# Designing a minibinder for an HTH HARE-type domain protein

The target is an HTH HARE-type domain-containing protein from Verrucomicrobiae, and the chain used here may be a single domain of it. Its binding site is mostly helix and loop, with charged and polar side chains set among small hydrophobic patches.

Target sequence: MESKNKKKDPVQQFLELRKNLKQERMELVEQIQRIDDALASTMTEAKKQPNIESLKQPRAKRNKMSLKNAVIKITAQKPKTKNEIMSALNDIGYVFSSATPINSLNATLYSKGQFINKKGYFSPAKR

Starting binder, 68 residues in three helices: SDVERRVLALALKYADAGPEAEPEYFEAIAEITEDELGEGDDVDEEEYIRYYSRYSEMFERYRRELRQ

The two are predicted to dock like this:
């Protein structure tokens, strides 16, 4: 007997619920991306962008060199771990524009062809 | 949404991966970001970092949810 009756039983309903939750989660991620795009183009939620006070500058202008060049300089003499690089960046006064500096460092370190990673020690790719 | 699809696919691929896989998926996130913004000196560094960070956070969020 094919009792392909309606999935009354909990296993299939549970899988459907999880599928719906995953879909809802993806929608929220899209909304967050739109908010991030809006923040990147105008400014923080306070809307005090360049039209209010031009005191605010891009973080790149407040740093004496780009993150990439700073990391190249820090690792030029010998390979260093991410923690060592982060400490050295702090020591030279580099100011991250992101709330999550490690993501900024990863962006730089794993950028195509820029650094060699040997068991967690990074050095510039060109020698 | 195309980016969301790529990041979700990446999170599925590395859902149970340990730390030794980090170079692979960090490089994959960089590739997604470069496809969106471009490569080389024509790309503003702060903009690149901002998008990379967003995608990296999406990746980790998706991985956590896939593992429960």
């Amino acid at each position: 007997m094919e009792s392909k009756n309606k999935k009354k039983d909990p296993v299939q309903q549970f899988l459907e619920l999880r599928k719906n939750l995953k879909q809802e989660r993806m929608e929220l991620v899209e909304q967050i991306q739109r908010i991030d795009d809006a923040l990147a183009s105008t400014m923080t939620e306070a809307k005090k962008q360049p039209n209010i006070e031009s005191l605010k500058q891009p973080r790149a202008k407040r740093n004496k060199m780009s993150l990439k060049n700073a990391v190249i300089k820090i690792t030029a003499q010998k390979p260093k771990t991410k923690n060592e690089i982060m400490s050295a960046l702090n020591d030279i006064g580099y100011v991250f524009s992101s709330a999550t500096p490690i993501n900024s460092l990863n962006a730089t370190l794993y950028s195509k062809g820029q650094f060699i990673n040997k068991k967690g020690y990074f050095s510039p790719a060109k020698r | 949404s195309d980016v969301e699809r790529r990041v979700l696919a990446l999170a599925l691929k590395y859902a149970d991966a340990g730390p030794e896989a980090e170079p692979e998926y960090f490089e994959a996130i960089a590739e997604i970001t470069e496809d969106e913004l471009g490569e080389g000196d024509d790309v503003d560094e702060e903009e690149y970092i901002r998008y990379y960070s967003r995608y990296s956070e999406m990746f980790e969020r998706y991985r956590r949810e896939l593992r429960q």

At the start, binder helix 1 rests against target Met26, Val29 and Glu30, while helix 2 meets target Asn106, Tyr110 and Lys112. Helix 3 reaches target Ser66 to Lys68, crosses the surface around Asn103 and Ala107, and forms salt bridges with target Arg25, Asp36 and Asp37.

All structures and binding outcomes here are computed predictions, not assay measurements. Each trial makes one or more replacements in the working design, the highest-ranked binder so far, and is compared with it.

## The aromatic center and helix 3

Trial 1 changes Tyr52 to Trp in binder helix 3, and predicted binding is improved. The tyrosine lies against target Asn106 and Ala107; tryptophan keeps both and also reaches Asn103. The binder shifts, bringing its Glu22 into a salt bridge with target Lys82. The gain may come from the broader ring covering the small alanine and its neighbors, from the new charge pair, or from both. Trp52 enters the working design.

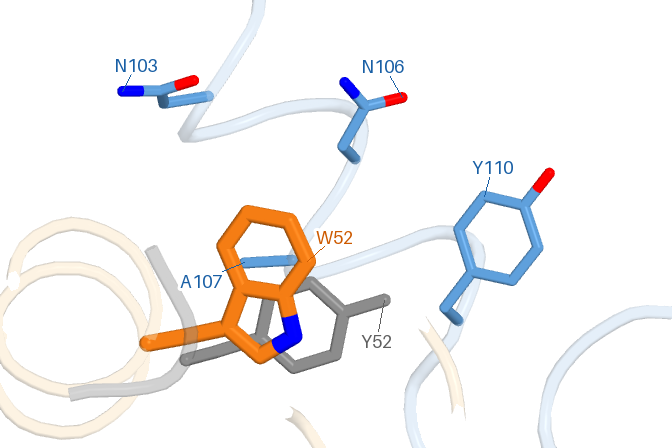
Tyr52 to Trp, with the old side chain in gray, the new one in orange, and target Asn103, Asn106, Ala107 and Tyr110 in blue. These views use one predicted model apiece and draw its polar contacts as dashes; the text counts only contacts that most of the models share.

Trial 2, Phe26 to Tyr in helix 2, leaves predicted binding about unchanged. Either ring sits against target Asn106 and Tyr110, so the added hydroxyl seems to offer little. In the shifted pose, binder Glu22 gains a hydrogen bond to target Tyr110, while binder Trp52 leaves target Asn103. Phe26 stays.

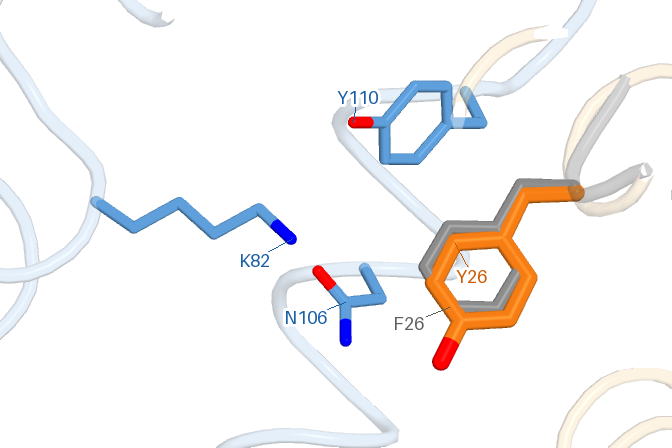
Phe26 to Tyr, shown with target Lys82, Asn106 and Tyr110.

In trial 3, Glu46 to Asp in helix 3 ranks about level with the working design. Glutamate only grazes target Ser97, and the shorter aspartate grazes Ser97 and Lys61, suggesting that this peripheral position is indifferent to the length of its acid. Binder Glu27 also settles against target Tyr110. The replacement is not kept.

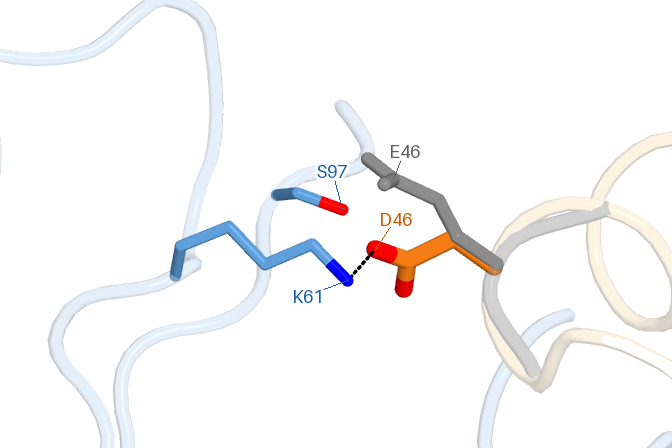
Glu46 to Asp, beside target Lys61 and Ser97.

Trial 4 changes Glu65 to Leu near the end of helix 3, and computed binding holds steady. This glutamate pairs with target Arg25 in the starting complex, but it has no lasting partner in the working design. Leucine finds none either, and Glu65 remains.

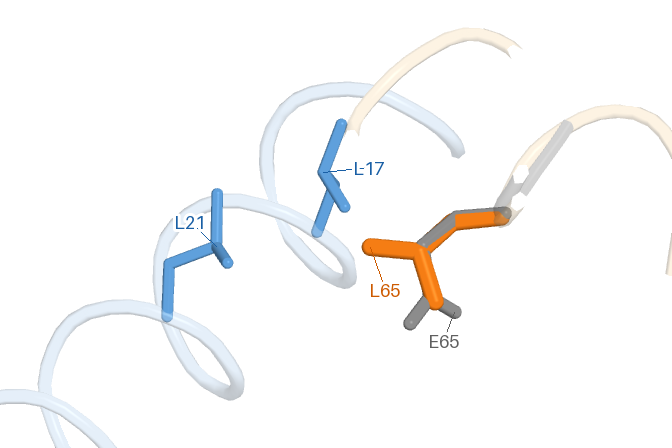
Glu65 to Leu, shown with target Leu17 and Leu21.

Trial 5 combines Tyr48 to Phe, Ile49 to Glu, Trp52 to Phe and Ser53 to Asn, all in helix 3. Predicted binding is greatly reduced. Beforehand, binder Tyr48 and Trp52 cover target Ala107, binder Ile49 rests on target Ser104, and binder Ser53 brushes target Asn103 and Ser104. The variant cannot be placed reliably, so its contacts are unknown. Shrinking the large ring and putting a charge where isoleucine was packed could both disturb this patch, but no single replacement can be blamed. All are discarded.

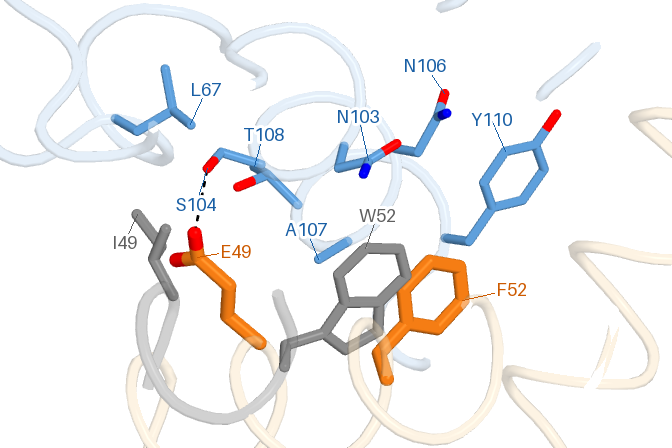
Trp52 to Phe and Ile49 to Glu, with target residues including Asn103, Ser104, Asn106 and Ala107.

## The start of helix 2 and the preceding loop

Trial 6, Glu22 to Arg in helix 2, is predicted to destabilize the complex severely. Glutamate forms a salt bridge with target Lys82, whereas arginine has no stable partner. Reversing the charge probably turns attraction into repulsion. As the binder moves, its Glu27 meets target Tyr110 and its Tyr48 hydrogen-bonds to target Ser111, while its Trp52 loses target Asn103. The new contacts evidently do not compensate, and Glu22 is retained.

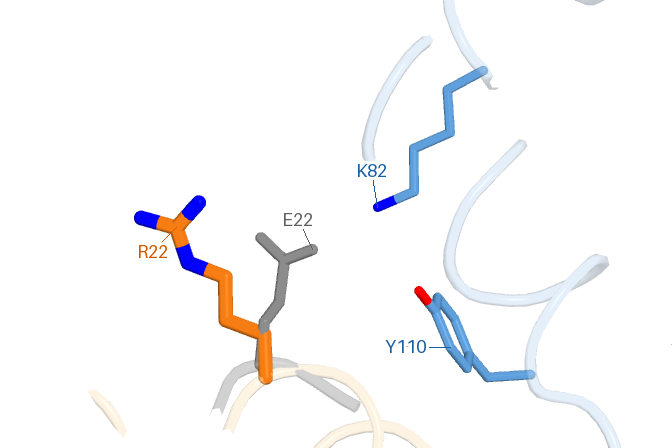
Glu22 to Arg, beside target Lys82 and Tyr110.

Trial 7 changes Asp16 to Asn in the loop, with no appreciable effect on predicted binding. Neither side chain engages the target, which may explain why this charge is dispensable. Binder Trp52 again slips off target Asn103, suggesting that this particular contact matters little. Asp16 stays.

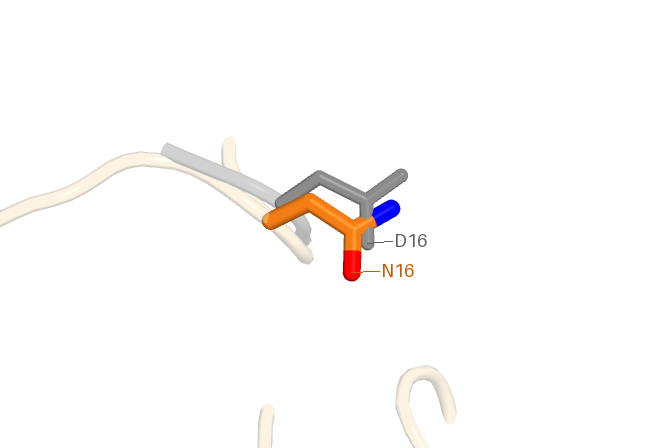
Asp16 to Asn, with no target residue near enough to be drawn.

## Helix 1 and the length of helix 3

Trial 8 brings together Glu4 to Lys in helix 1, Ala15 to Val in the loop, and Glu46 to Asp and Glu65 to Leu in helix 3. The variant is predicted to bind better. Of the old residues, only Glu46 reaches the target, lightly, at Ser97. In the new pose, binder Leu65 makes a hydrophobic contact with target Ile32, binder Lys4 and Asp46 skim target Gln33 and Lys61 respectively, and binder Val15 has no partner.

Asp46 and Leu65 were each neutral alone, so the gain presumably involves the other replacements or the combination. All four pass into the working design.

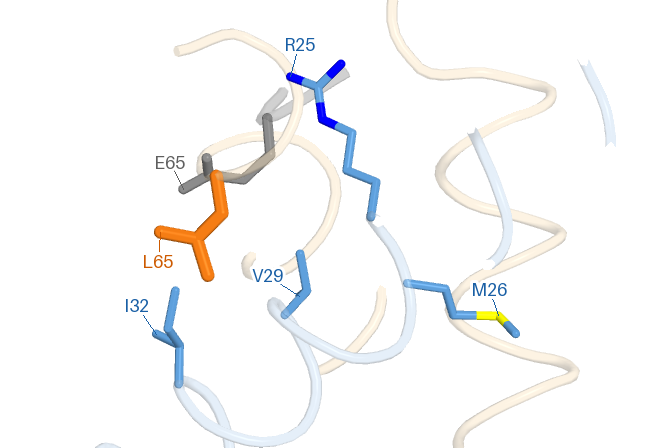
Glu65 to Leu, shown with target Arg25, Met26, Val29 and Ile32.

In trial 9, Lys4 to Leu in helix 1 leaves the ranking much as it was. Leucine lies against target Arg25 and Val29, a fuller contact than lysine makes with target Gln33. Binder Asp41 and Arg61 gain salt bridges to target Lys68 and Glu24, respectively, but binder Leu65 leaves target Ile32. The rearrangement seems to be an even trade, and Lys4 remains.

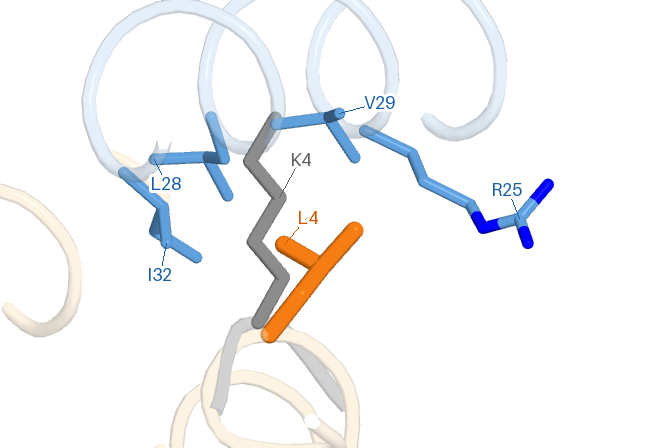
Lys4 to Leu, beside target Arg25, Leu28, Val29 and Ile32.

Trial 10 changes Leu8 to Lys, one turn along helix 1, and predicted binding is essentially unchanged. Leucine touches target Val29; lysine instead lies along target Met26 and Glu27 and forms salt bridges with target Glu27 and Glu30. Binder Lys4 also pairs with target Glu30, and binder Leu12 meets target Lys19 and Gln23, while binder Leu65 loses target Ile32. Exposed salt bridges often barely repay the cost of displacing water, which may apply here. Leu8 stays.

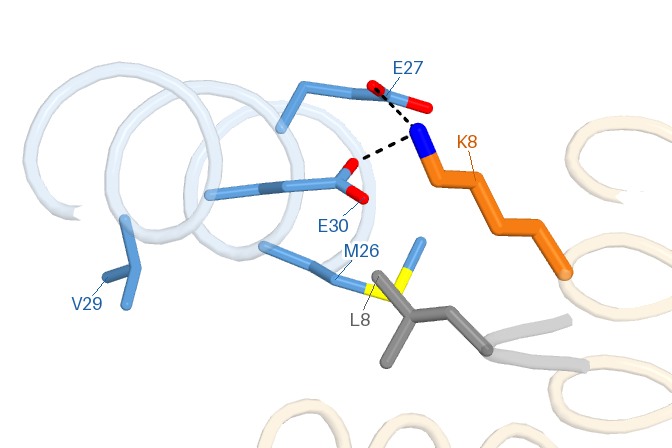
Leu8 to Lys, shown with target Met26, Glu27, Val29 and Glu30.

Trial 11 combines Arg5 to Glu in helix 1 with Glu45 to Asp, Ser53 to Asn and Glu57 to Arg in helix 3. Computed binding goes down sharply. Binder Glu45 hydrogen-bonds to the backbone of target Leu67 and Lys68; the shorter aspartate trades this for a hydrogen bond to target Ser66 and a salt bridge with Lys68. Binder Arg57 loses the hydrogen bond that glutamate makes to target Asn103.

Binder Asn53 gains packing against target Asn103 and hydrogen bonds to Ser104, and position 5 stays out of contact. The lost hydrogen bonds are plausible causes, though the trial isolates none of them. The set is dropped.

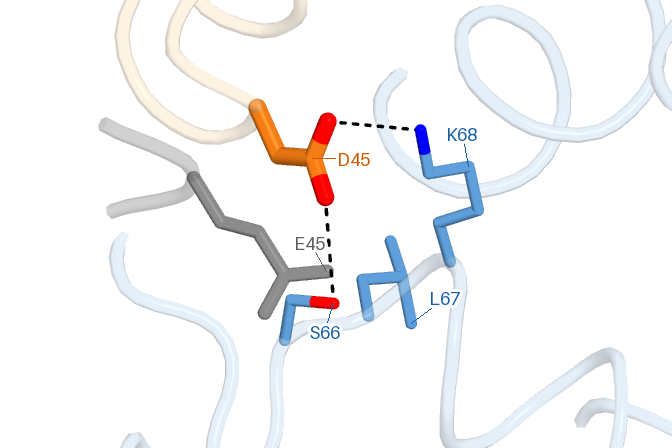
Glu45 to Asp, beside target Ser66, Leu67 and Lys68.

Trial 12, Leu8 to Ala in helix 1, is predicted to bind about as well as the working design. The small alanine gives up the contact with target Val29 and makes no other, so that packing appears to contribute little. The working design keeps Leu8.

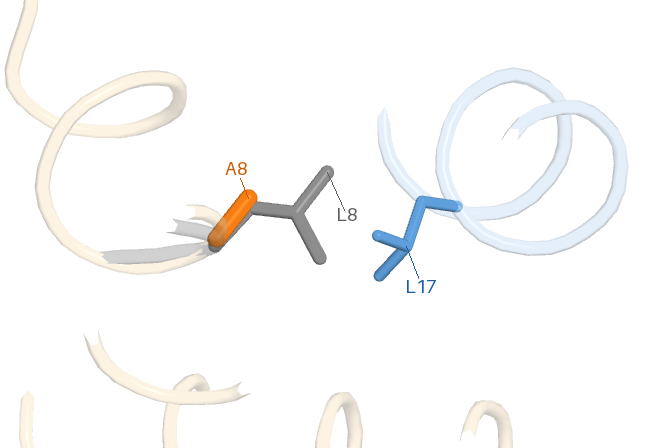
Leu8 to Ala, shown with target Leu17.

Trial 13 changes Arg64 to Asp late in helix 3, and computed binding stays level. Neither residue holds a target contact, so this charge reversal probably has no pairing to disrupt across the interface. Arg64 remains.

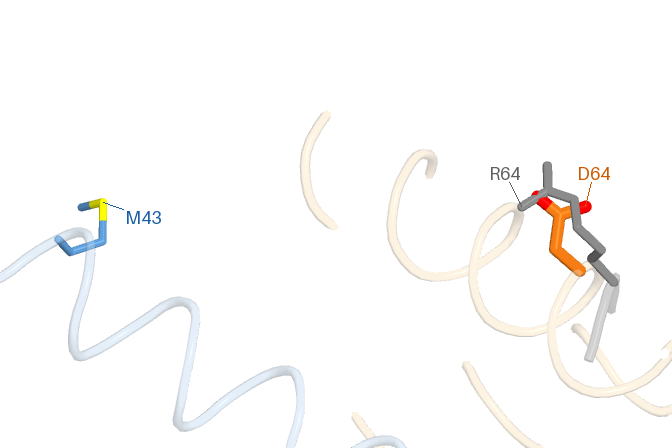
Arg64 to Asp, shown with target Met43.

Trial 14 changes Phe26 to Trp in helix 2, along with Glu45 to Asp, Met58 to Glu and Leu65 to Tyr in helix 3. The variant ranks far lower. Binder Trp26 keeps target Tyr110 but loses Asn106, and binder Asp45 merely brushes target Ser66, without the backbone hydrogen bonds. Binder position 65 moves from target Ile32 to Lys22, while position 58 has no steady contact in either form.

Glu45 to Asp is shared with trial 11, which strengthens the suspicion that glutamate's reach matters, without proving it. None of these replacements is kept.

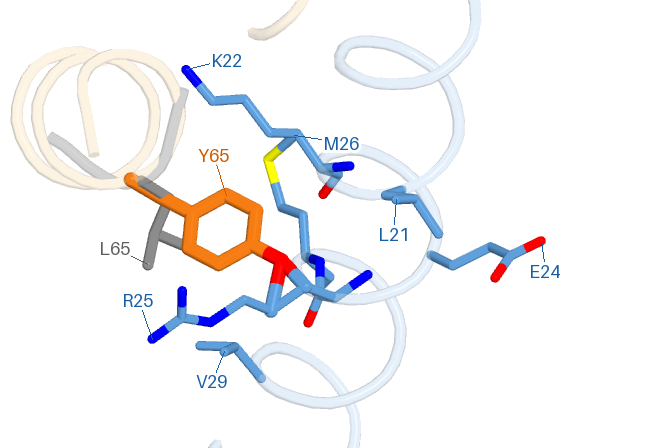
Leu65 to Tyr, with target residues including Lys22, Arg25, Met26 and Val29.

In trial 15, Leu65 to Ile makes no clear difference to predicted binding. The pose holds, but the differently branched side chain does not maintain leucine's contact with target Ile32. That contact therefore seems dispensable. Leu65 stays.

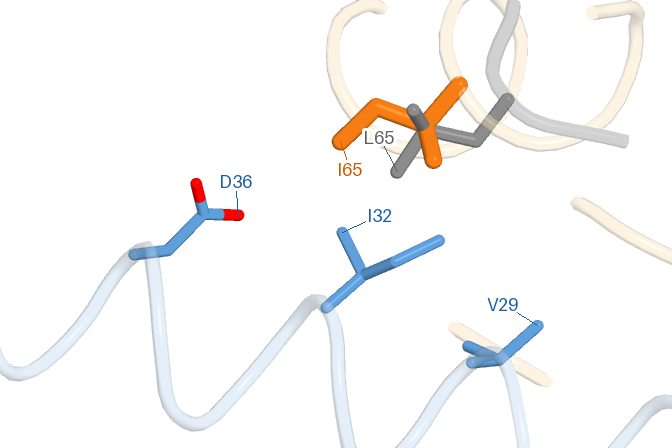
Leu65 to Ile, beside target Val29, Ile32 and Asp36.

## The edges of helices 1 and 2

Trial 16 changes Glu34 to Met in helix 2, and the variant is predicted to bind worse. Glutamate lies against target Lys112 and hydrogen-bonds to its backbone, whereas methionine makes no lasting contact. With the shift in pose, binder Ile49 gains target Ala107 and binder Leu65 loses target Ile32. Removing a negative charge from beside the lysine is a likely cause of the decline. The replacement is rejected.

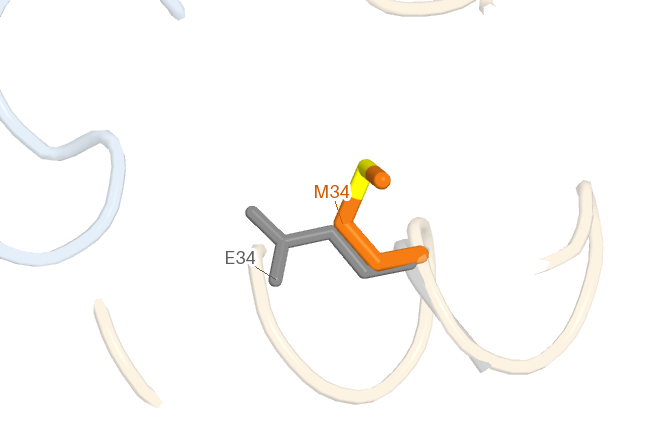
Glu34 to Met, with no target residue close enough to appear.

Trial 17, Leu12 to Val in helix 1, ranks about the same as the working design. A glancing contact with target Lys22 gives way to an equally faint one with target Leu17, and binder Leu65 parts from target Ile32. The position appears marginal to the interface, and Leu12 remains.

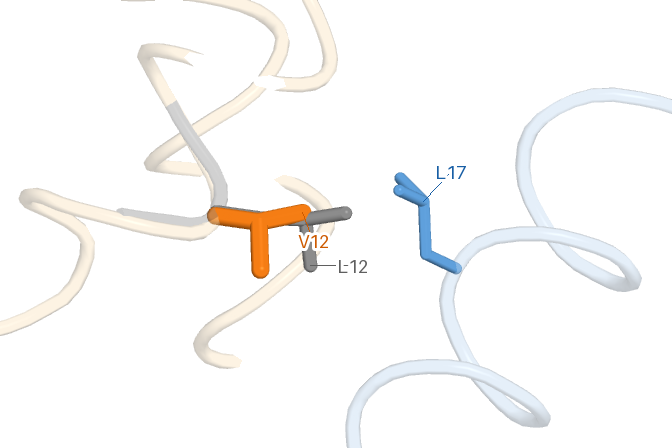
Leu12 to Val, shown with target Leu17.

Trial 18 changes Pro23 to Glu early in helix 2, leaving predicted binding about unchanged. Both residues rest on target Tyr110, and glutamate adds packing and a hydrogen bond with target Asn117. Binder Ile49 also reaches target Ala107. The contacts do not explain why these additions bring no gain. Pro23 stays.

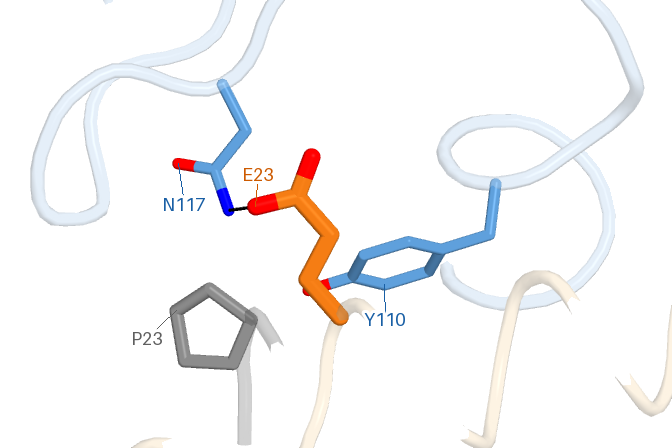
Pro23 to Glu, beside target Tyr110 and Asn117.

Trial 19 changes Glu34 to Asp in helix 2, and computed binding goes up. Aspartate loses the backbone hydrogen bond to target Lys112 and only grazes that residue. The pose is preserved, and binder Glu22 gains a hydrogen bond to target Tyr110. Taken with the methionine result, this suggests that a negative charge at position 34 matters more than its hydrogen bond, although the local contacts do not show why the shorter acid is preferred. Asp34 is kept.

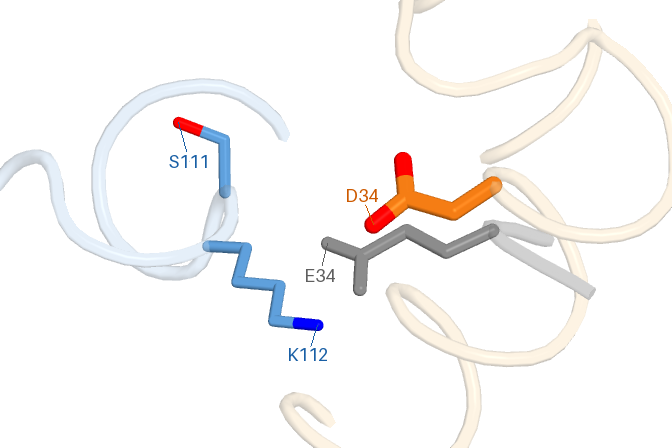
Glu34 to Asp, beside target Ser111 and Lys112.

## The interface as a whole

The design from trial 19 is the best overall and ranks far higher than the start. It carries Glu4 to Lys, Ala15 to Val, Glu34 to Asp, Glu46 to Asp, Tyr52 to Trp and Glu65 to Leu, and its interface is predicted with confidence.

Final binder: SDVKRRVLALALKYVDAGPEAEPEYFEAIAEITDDELGEGDDVDEDEYIRYWSRYSEMFERYRRLLRQ

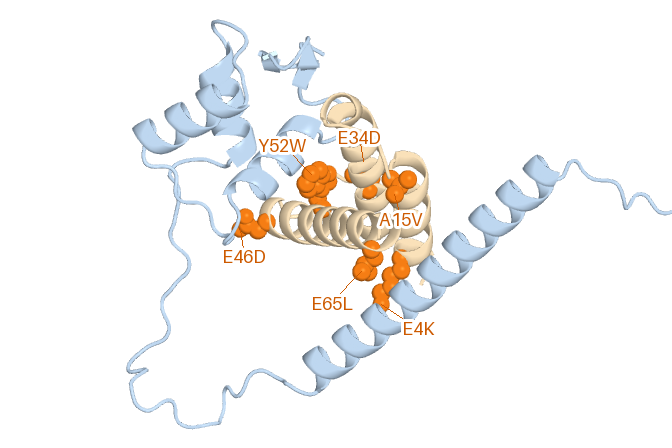
The final complex, with the target in pale blue, the binder in pale orange, and side chains that differ from the start as orange spheres.

The predictions favor an aromatic and hydrophobic center over the target surface from Ser104 to Tyr110. Tryptophan is preferred to tyrosine at binder position 52, where it covers target Asn106 and Ala107, supported by binder Tyr48 and Ile49. At binder position 26, either phenylalanine or tyrosine suits target Asn106 and Tyr110.

Around this center, the predictions favor acidic binder residues: Glu22 facing target Lys82, and Asp34 near target Lys112, which also pairs with binder Glu39. Glutamate appears useful at position 45, reaching the backbone of target Leu67 and Lys68, and at position 57, bonding to target Asn103, though both were changed only in combinations. Binder positions 4, 8, 12, 16, 23, 46, 64 and 65 tolerate the single replacements tried, and extra contacts from those replacements bring no predicted gain.

For predicted binding, the changes to avoid are a positive charge at position 22, a nonpolar replacement for the acid at 34, wholesale alteration of the helix 3 center and, less certainly, a shorter side chain at 45.